# Substitutions in a nanobody designed against a restriction endonuclease

Target, a restriction endonuclease from Flavobacteriales: MIQTIENPETVKELLESIVTHLENRGYENIKADHPDYETPTKFIQQNDESELIPDVTARRNGSKYYFEIAQKTDKKDELVSKWKLLATMAHIKNSQFKVFVPHGSMQFTRRILKQNNIDAGVVSI

Starting nanobody (numbered sequentially): QVQLQESGGGLVQAGGSLRLSCAASGSLSNIIFMGWYRQAPGKEREFVATISSGGIRYYADSVKGRFTISRDNAKNTVYLQMNSLKPEDTAVYYCAVVASDPENPGGYRIYWGQGTQVTVSS

Folding the sequences together gives this model.
């Protein structure tokens, strides 16, 4: 499943669609965790040095927003930890955390958000 | 180099109050927020409250109106006043600090305390 998403052209097309979606809604300063984009701000966990890099960040009306692309994964605990952090950061910055959901991932995404009480917007793509 | 020292946990009867403290020490600069998370047995760690360096406060819906977060900027200490406690508030409470990462300019680092037990009996 994750290996089938390894196609660089598919990822690039998805990101271009997301960037267009954000630009059409007044977002600017868009960054993404992809070589063609400026890297979003990293979070490093103390003592294990693991990195949490948001998939996409952008600004609107002076506020920084955090976005993730939902992909089904066996590593649910890592995903939940990342999404809780990003939702908290968005809350602190008076903005929102939003999840872009490709077709076929909606049930997975809603289950994760509900079971873990994660405050996030959901955007179908 | 950064240490978080939590205190104030304990056993209390329902309806009672506790005050948690967390002192951050070491080479802390550019703190973005300090706050509290909790983890009940068999549940995932959940957000409780945060306070930004500018004093803006955020609360989980489940504690709003009962819990108050505050901080002493001079001491890098965050407090959680917990009033009207309920058995469902029973959990390990973790202090968290997010600050600028001196090793990665423009990045952040997340520091966690070891946790303090809060038990609310009927």
């Amino acid at each position: 499943m994750i290996q089938t998403i390894e196609n660089p052209e598919t990822v690039k097309e998805l990101l271009e669609s997301i960037v267009t979606h954000l630009e059409n809604r007044g977002y600017e300063n868009i960054k993404a965790d992809h070589p063609d984009y400026e890297t979003p701000t990293k979070f490093i966990q103390q003592n294990d040095e693991s990195e949490l890099i948001p998939d996409v960040t952008a600004r609107r009306n002076g506020s920084k927003y955090y976005f993730e692309i939902a992909q089904k994964t066996d590593k649910k605990d890592e995903l939940v930890s990342k999404w809780k952090l990003l939702a908290t950061m968005a809350h602190i910055k008076n903005s929102q955390f939003k999840v872009f959901v490709p077709h076929g991932s909606m049930q997975f995404t809603r289950r994760i958000l509900k079971q873990n009480n994660i405050d996030a917007g959901v955007v179908s793509i | 180099q950064v240490q978080l020292q939590e205190s104030g946990g304990g056993l209390v009867q329902a309806g009672g109050s506790l005050r948690l403290s967390c002192a951050a020490s070491g080479s802390l600069s550019n703190i973005i927020f300090m706050g509290w998370y909790r983890q009940a047995p068999g549940k995932e760690r959940e957000f409780v409250a945060t306070i930004s360096s500018g004093g803006i406060r955020y609360y989980a819906d489940s504690v709003k109106g009962r819990f108050t977060i505050s901080r002493d900027n001079a001491k890098n200490t965050v407090y959680l006043q917990m009033n009207s406690l309920k058995p469902e508030d029973t959990a390990v409470y973790y202090c968290a600090v997010v600050a600028s990462d001196p090793e990665n300019p423009g990045g952040y680092r997340i520091y966690w305390g070891q946790g303090t037990q809060v038990t609310v009996s009927s």

All structures and binding changes described here are computational predictions, not measurements.

## CDR2 and the neighboring loops

The first variant carries the nanobody substitutions I56Y/Y58K/G107K/I110S, and predicted binding is reduced. Originally, binder Tyr58 hydrogen-bonds to target Asn94 and the His91 backbone, while binder Ile110 rests against target Phe43 and Leu85. Lysine and serine may give up useful packing, but the variant cannot be placed reliably.

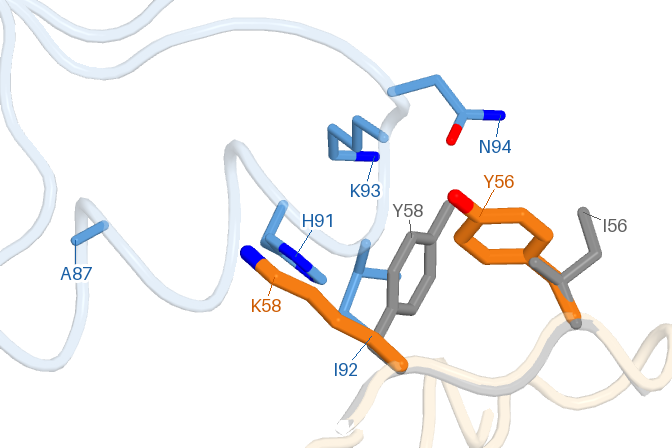
Y58K and I56Y overlaid on the earlier pose near target His91 and Asn94, with old side chains gray, new ones orange and target residues blue. The close-ups each come from a single predicted structure, whose polar contacts are dashed; the description keeps to bonds found in a majority of the models.

With F33Y/Y58K, predicted affinity falls below that of the starting design. Binder Phe33 lies against target Thr88, Met89 and Ile92, and binder Tyr58 also covers that isoleucine. No dependable complex emerges to separate the added hydroxyl at 33 from the lost ring at 58.

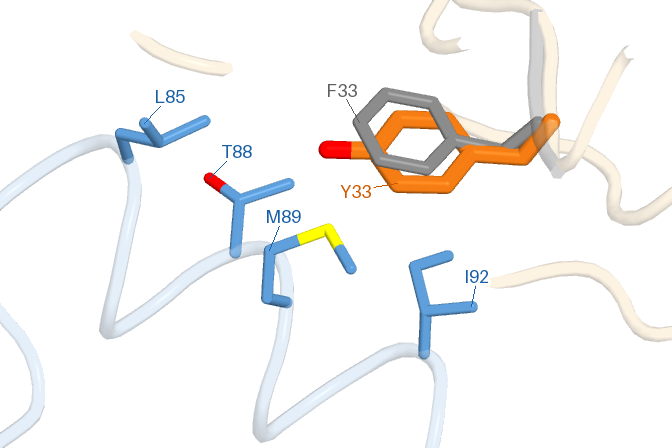
F33Y overlaid on the earlier pose beside target Thr88, Met89 and Ile92.

F33I/Y58M/V98F/G107E is disfavored by the calculation, so the starting design stays. Both aromatic rings against target Ile92 become nonaromatic side chains, which may fit this helix less well. The variant's geometry is too uncertain to confirm this.

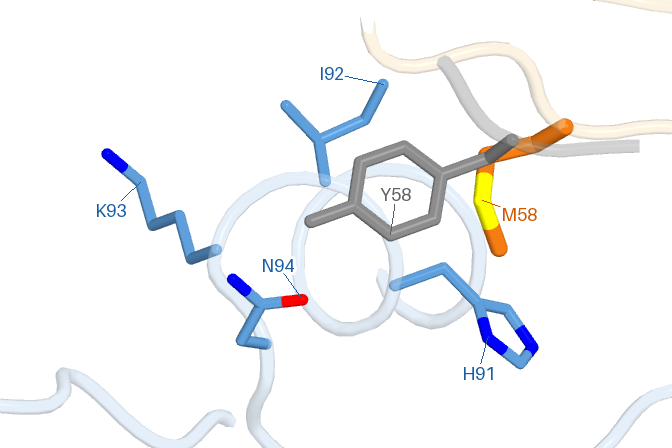
Y58M near target His91, Ile92 and Asn94.

## CDR3 and the target strand

With F33Y/G106N/Y108E/I110L, predicted affinity rises sharply, making this the best design so far. Binder Glu108 keeps the tyrosine's packing against target Thr41 and Phe43 and its backbone hydrogen bonds to target Lys42 and Ile44, and adds a salt bridge to target Lys93. Binder Asn106 gains a backbone bond to target Lys42.

The nanobody shifts, bringing its Tyr33 against target Ile92 and Lys93, while its Tyr37 and Thr50 bond to the backbones of target Thr88 and Ile92, respectively. Binder Leu110 meets target Met89, giving up the isoleucine's packing partners and backbone bonds. The new polar contacts plausibly outweigh the losses, though no single substitution can be credited.

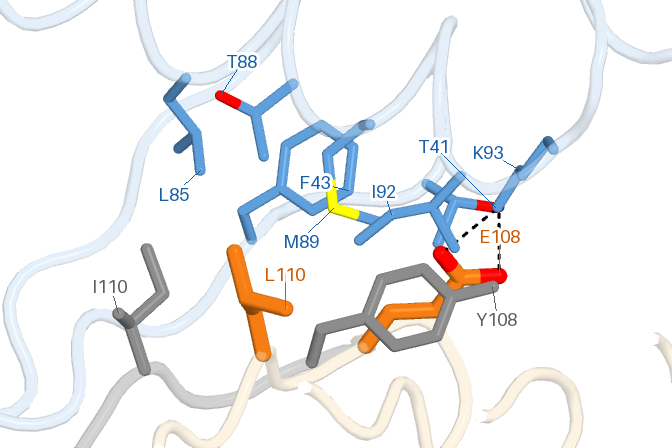
Y108E and I110L among target Phe43, Met89 and Lys93.

Adding Y33L/V98I/N104F/G107D to this new design greatly reduces predicted binding. Beforehand, binder Tyr33 and Val98 share target Ile92, and binder Asn104 touches target Ile44. Reshaping these side chains may spoil the fit to both helix and strand, but no reliable structure results.

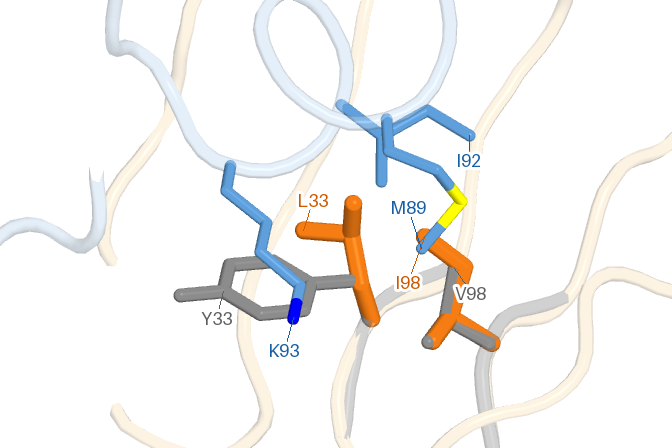
V98I and Y33L overlaid on the earlier pose by target Met89, Ile92 and Lys93.

D101Y/N104R/E108G/L110S is expected to hurt binding. The nanobody docks differently: its residues 101 and 104 leave target Ile44, while its Gly108 and Ser110 bond through their backbones to target His91. Losing the salt bridge and the leucine's hydrophobic contact may release CDR3 from the strand.

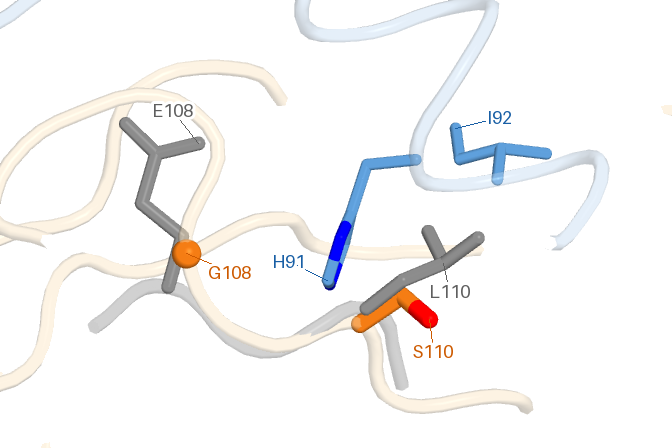
E108G and L110S near target His91 and Ile92, with the old binder overlaid on the new pose.

For G107D/E108R, predicted affinity decreases steeply. Arginine replaces the glutamate paired with target Lys93, probably turning attraction into repulsion, and aspartate may restrict the loop where glycine was flexible. Both are inferences, since the model finds no convincing arrangement.

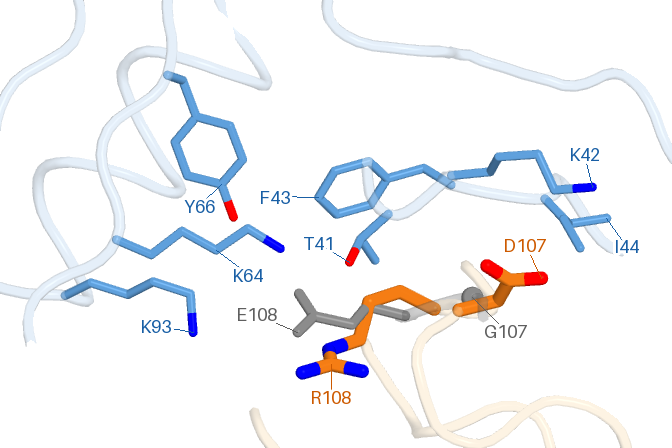
E108R and G107D with target Lys42, Ile44 and Lys93.

## CDR2 and the end of the target helix

T50E/Y58S/D101L/G107F lowers predicted affinity. Binder residue 50 trades its bond to the target Ile92 backbone for one to target His91, and binder residues 58 and 101 lose their contacts. Binder Phe107 gains packing against target Lys42, Ile44 and Glu51. This and other new contacts apparently fail to offset the losses, which include helix contacts of binder Tyr33 and Tyr37.

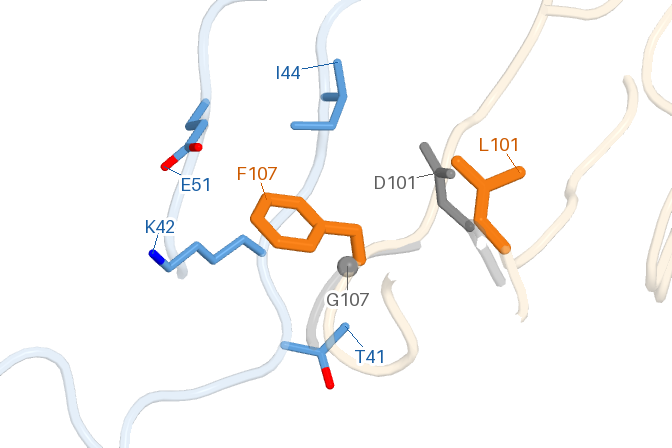
G107F and D101L beside target Lys42, Ile44 and Glu51.

T50K/Y58F/R109K/L110I is strongly disfavored by the calculation, which yields no trustworthy complex. Lysine at 50 removes the small hydroxyl side chain bonded to target Ile92. Lysine at 109 keeps the charge but may not reproduce arginine's salt bridge with target Glu49.

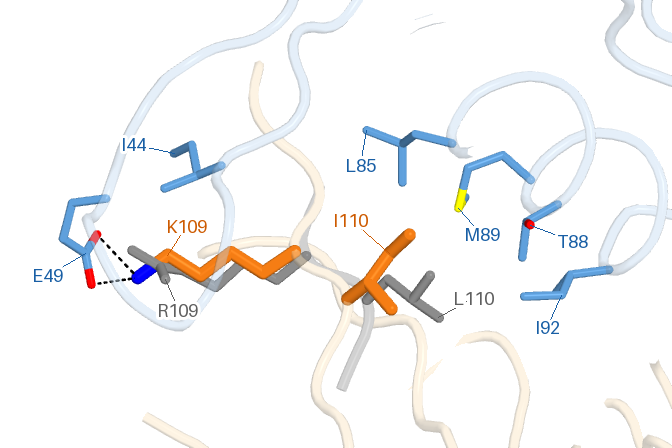
L110I and R109K near target Ile44, Glu49 and Met89.

With I32T/Y58S, predicted binding is improved, and both substitutions are carried forward. Binder Tyr58 only rests against target Asn94, whereas Ser58 also hydrogen-bonds to it, suggesting that a small hydroxyl suits this polar spot. Binder residue 32 has no lasting contact before or after, but could contribute indirectly. Serine's effect is not isolated, and it also appears in an earlier disfavored variant.

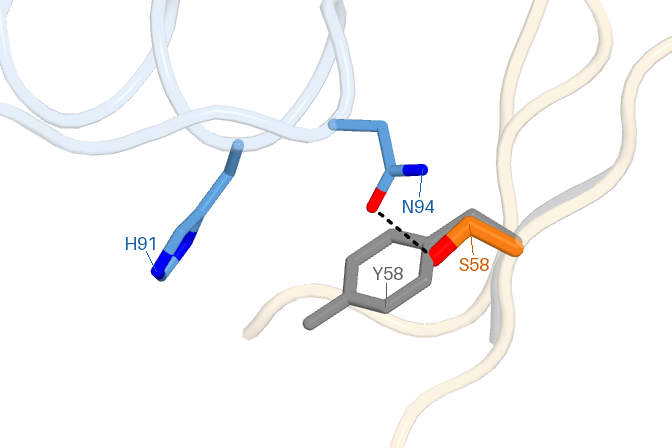
Y58S beside target His91 and Asn94.

## CDR3 and CDR1 across strand and helix

When N104S/G107N/E108D/R109K is added to that design, predicted affinity falls sharply. Binder Glu108 and Arg109 pair with target Lys93 and Glu49, respectively. Both charges survive, so side-chain reach or loop shape may matter too, although the new contacts cannot be determined.

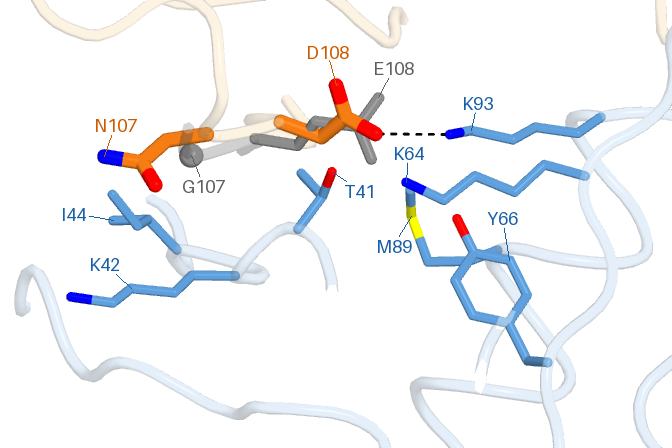
E108D and G107N with target Lys42, Ile44 and Lys93.

Y33L/N106D/E108N/L110F is expected to hurt binding severely. Neutral asparagine cannot keep the salt bridge to target Lys93, and phenylalanine may crowd the place where leucine meets target Met89. Without a well-defined complex, these explanations remain tentative.

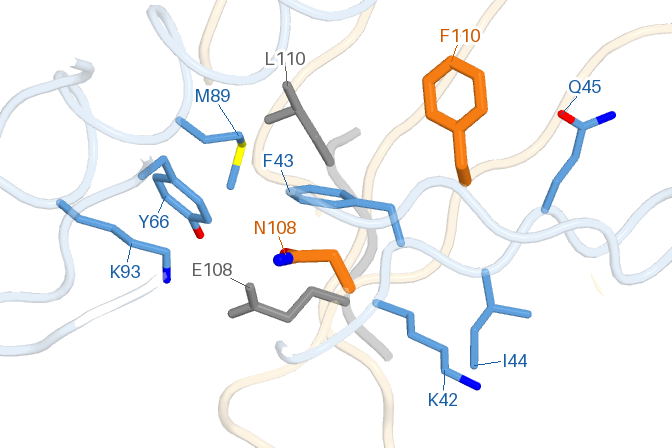
E108N and L110F near target Phe43, Met89 and Lys93.

For P102L/R109I, predicted affinity decreases. Binder Arg109 lies along target Ile44 and pairs with target Glu49, but isoleucine does neither, and binder Asn106 loses its backbone bond. Binder residue 102 has no stable contact in either form, though removing proline could loosen the loop.

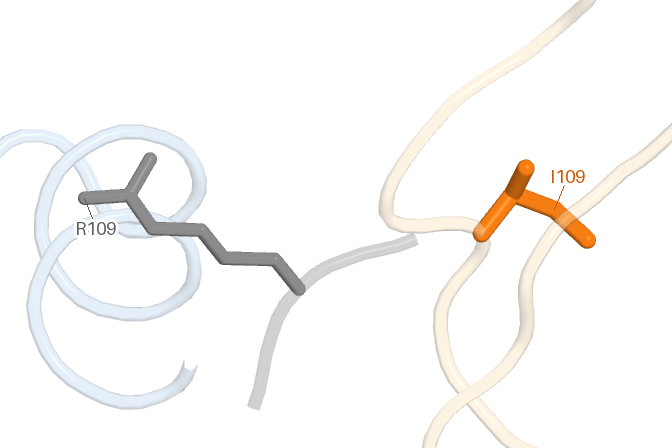
R109I, with the old binder overlaid on the new pose and no target residue near enough to draw.

N104V/N106S greatly reduces predicted binding. Binder Val104 still touches target Ile44, but binder Ser106 only grazes the target and lacks the backbone bond to target Lys42. Since that bond needs no side-chain atom, the asparagines may act through loop shape. The contacts alone do not explain so large a drop.

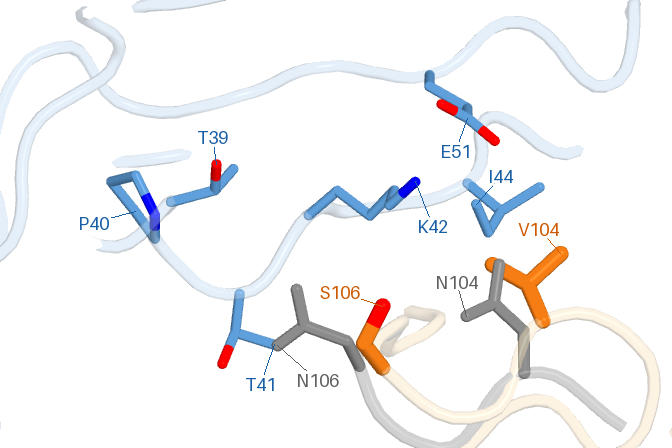
N106S and N104V beside target Thr41, Lys42 and Ile44.

With Y33K/D101N/N106I/G107L, predicted affinity falls steeply, and the nanobody's placement becomes uncertain. Lysine puts a positive charge where binder Tyr33 meets target Ile92 and Lys93, possibly causing repulsion. The other substitutions may disturb the loop along target Lys42 and Ile44.

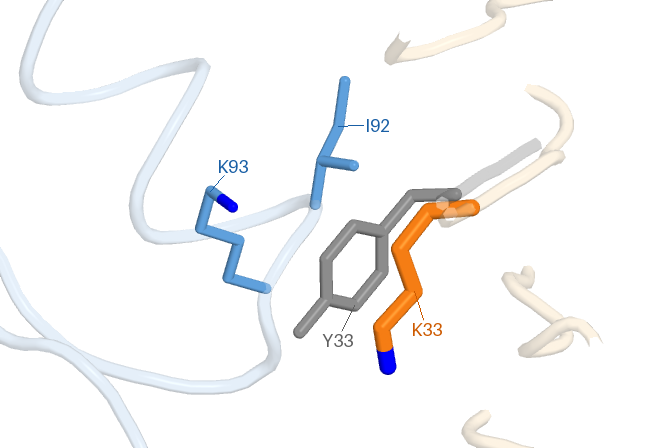
Y33K next to target Ile92 and Lys93.

Y33F/N106V/E108N/R109A is heavily disfavored by the calculation. It removes the charged partners of both target Lys93 and target Glu49, a plausible cause. No reliable model shows what the other two substitutions contribute.

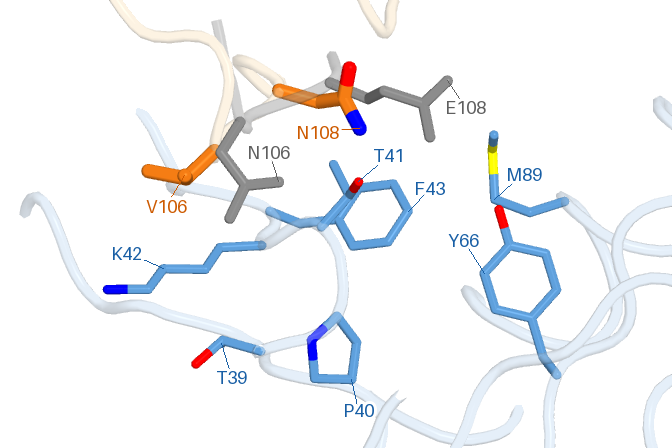
E108N and N106V near target Thr41, Lys42 and Phe43.

For Y33F/T50D/R109L/Y111F, predicted binding is much reduced, with no settled geometry. Aspartate would not normally donate threonine's hydrogen bond to the target Ile92 backbone, and leucine cannot pair with target Glu49. Either loss may matter, as may the hydroxyl at 33, while binder Tyr111 only brushes target Gln46 beforehand.

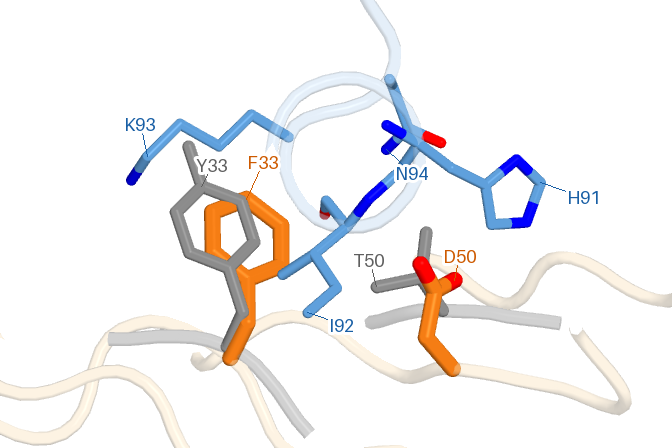
Y33F and T50D by target His91, Ile92 and Lys93.

S100Q/G107I leaves predicted binding essentially unchanged and is not carried forward. Binder residue 100 still makes no steady contact. Binder Ile107 packs against target Ile44, which glycine only skims, and binder Leu110 gains backbone bonds to target Ile44 and Gln46. Binder Asp101 and Asn104 lose their contacts, so gains and losses may cancel.

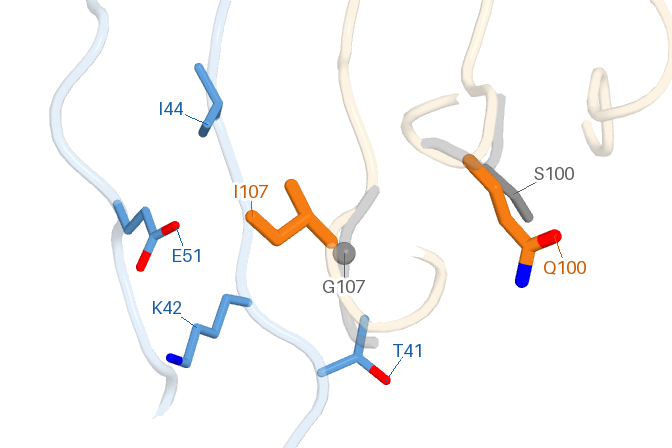
G107I and S100Q with target Lys42, Ile44 and Glu51.

## The whole interface

The best design overall carries I32T/F33Y/Y58S/G106N/Y108E/I110L. Its predicted binding is greatly improved over the start, and its interface is modelled with moderate confidence.

Final nanobody: QVQLQESGGGLVQAGGSLRLSCAASGSLSNITYMGWYRQAPGKEREFVATISSGGIRSYADSVKGRFTISRDNAKNTVYLQMNSLKPEDTAVYYCAVVASDPENPNGERLYWGQGTQVTVSS

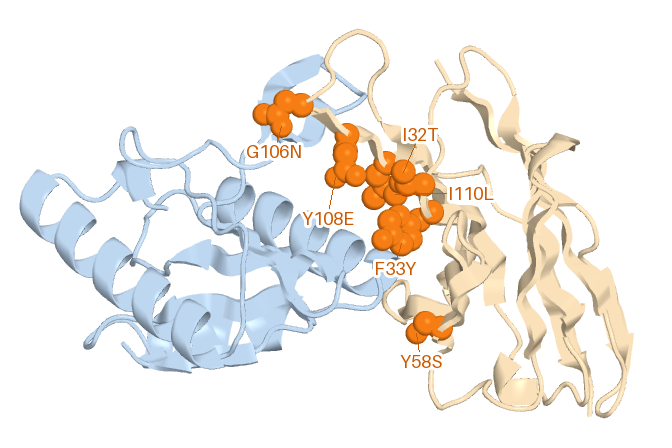
The final complex, with the target pale blue, the binder pale orange and side chains that differ from the start as orange spheres.

The predictions favor a CDR3 that pairs its backbone with target Lys42 and Ile44 and complements the nearby charges. Binder Asn106 and Glu108 supply the backbone bonds, with Glu108 also reaching target Lys93 and binder Arg109 reaching target Glu49. Along the target helix, they favor hydrophobic or aromatic binder side chains (Tyr33, Tyr37, Val98 and Leu110) over target Met89 and Ile92. Small hydroxyl residues, binder Thr50 and Ser58, bond to the target Ile92 backbone and target Asn94.

Binder position 107 can accept a larger side chain such as isoleucine. Changes to avoid include removing, reversing or shortening the charged side chains at 108 and 109, placing a charge at 50, and replacing binder Tyr33, Asn104, Asn106 or Leu110. Because every variant combines substitutions, these preferences are inferred from groups of changes.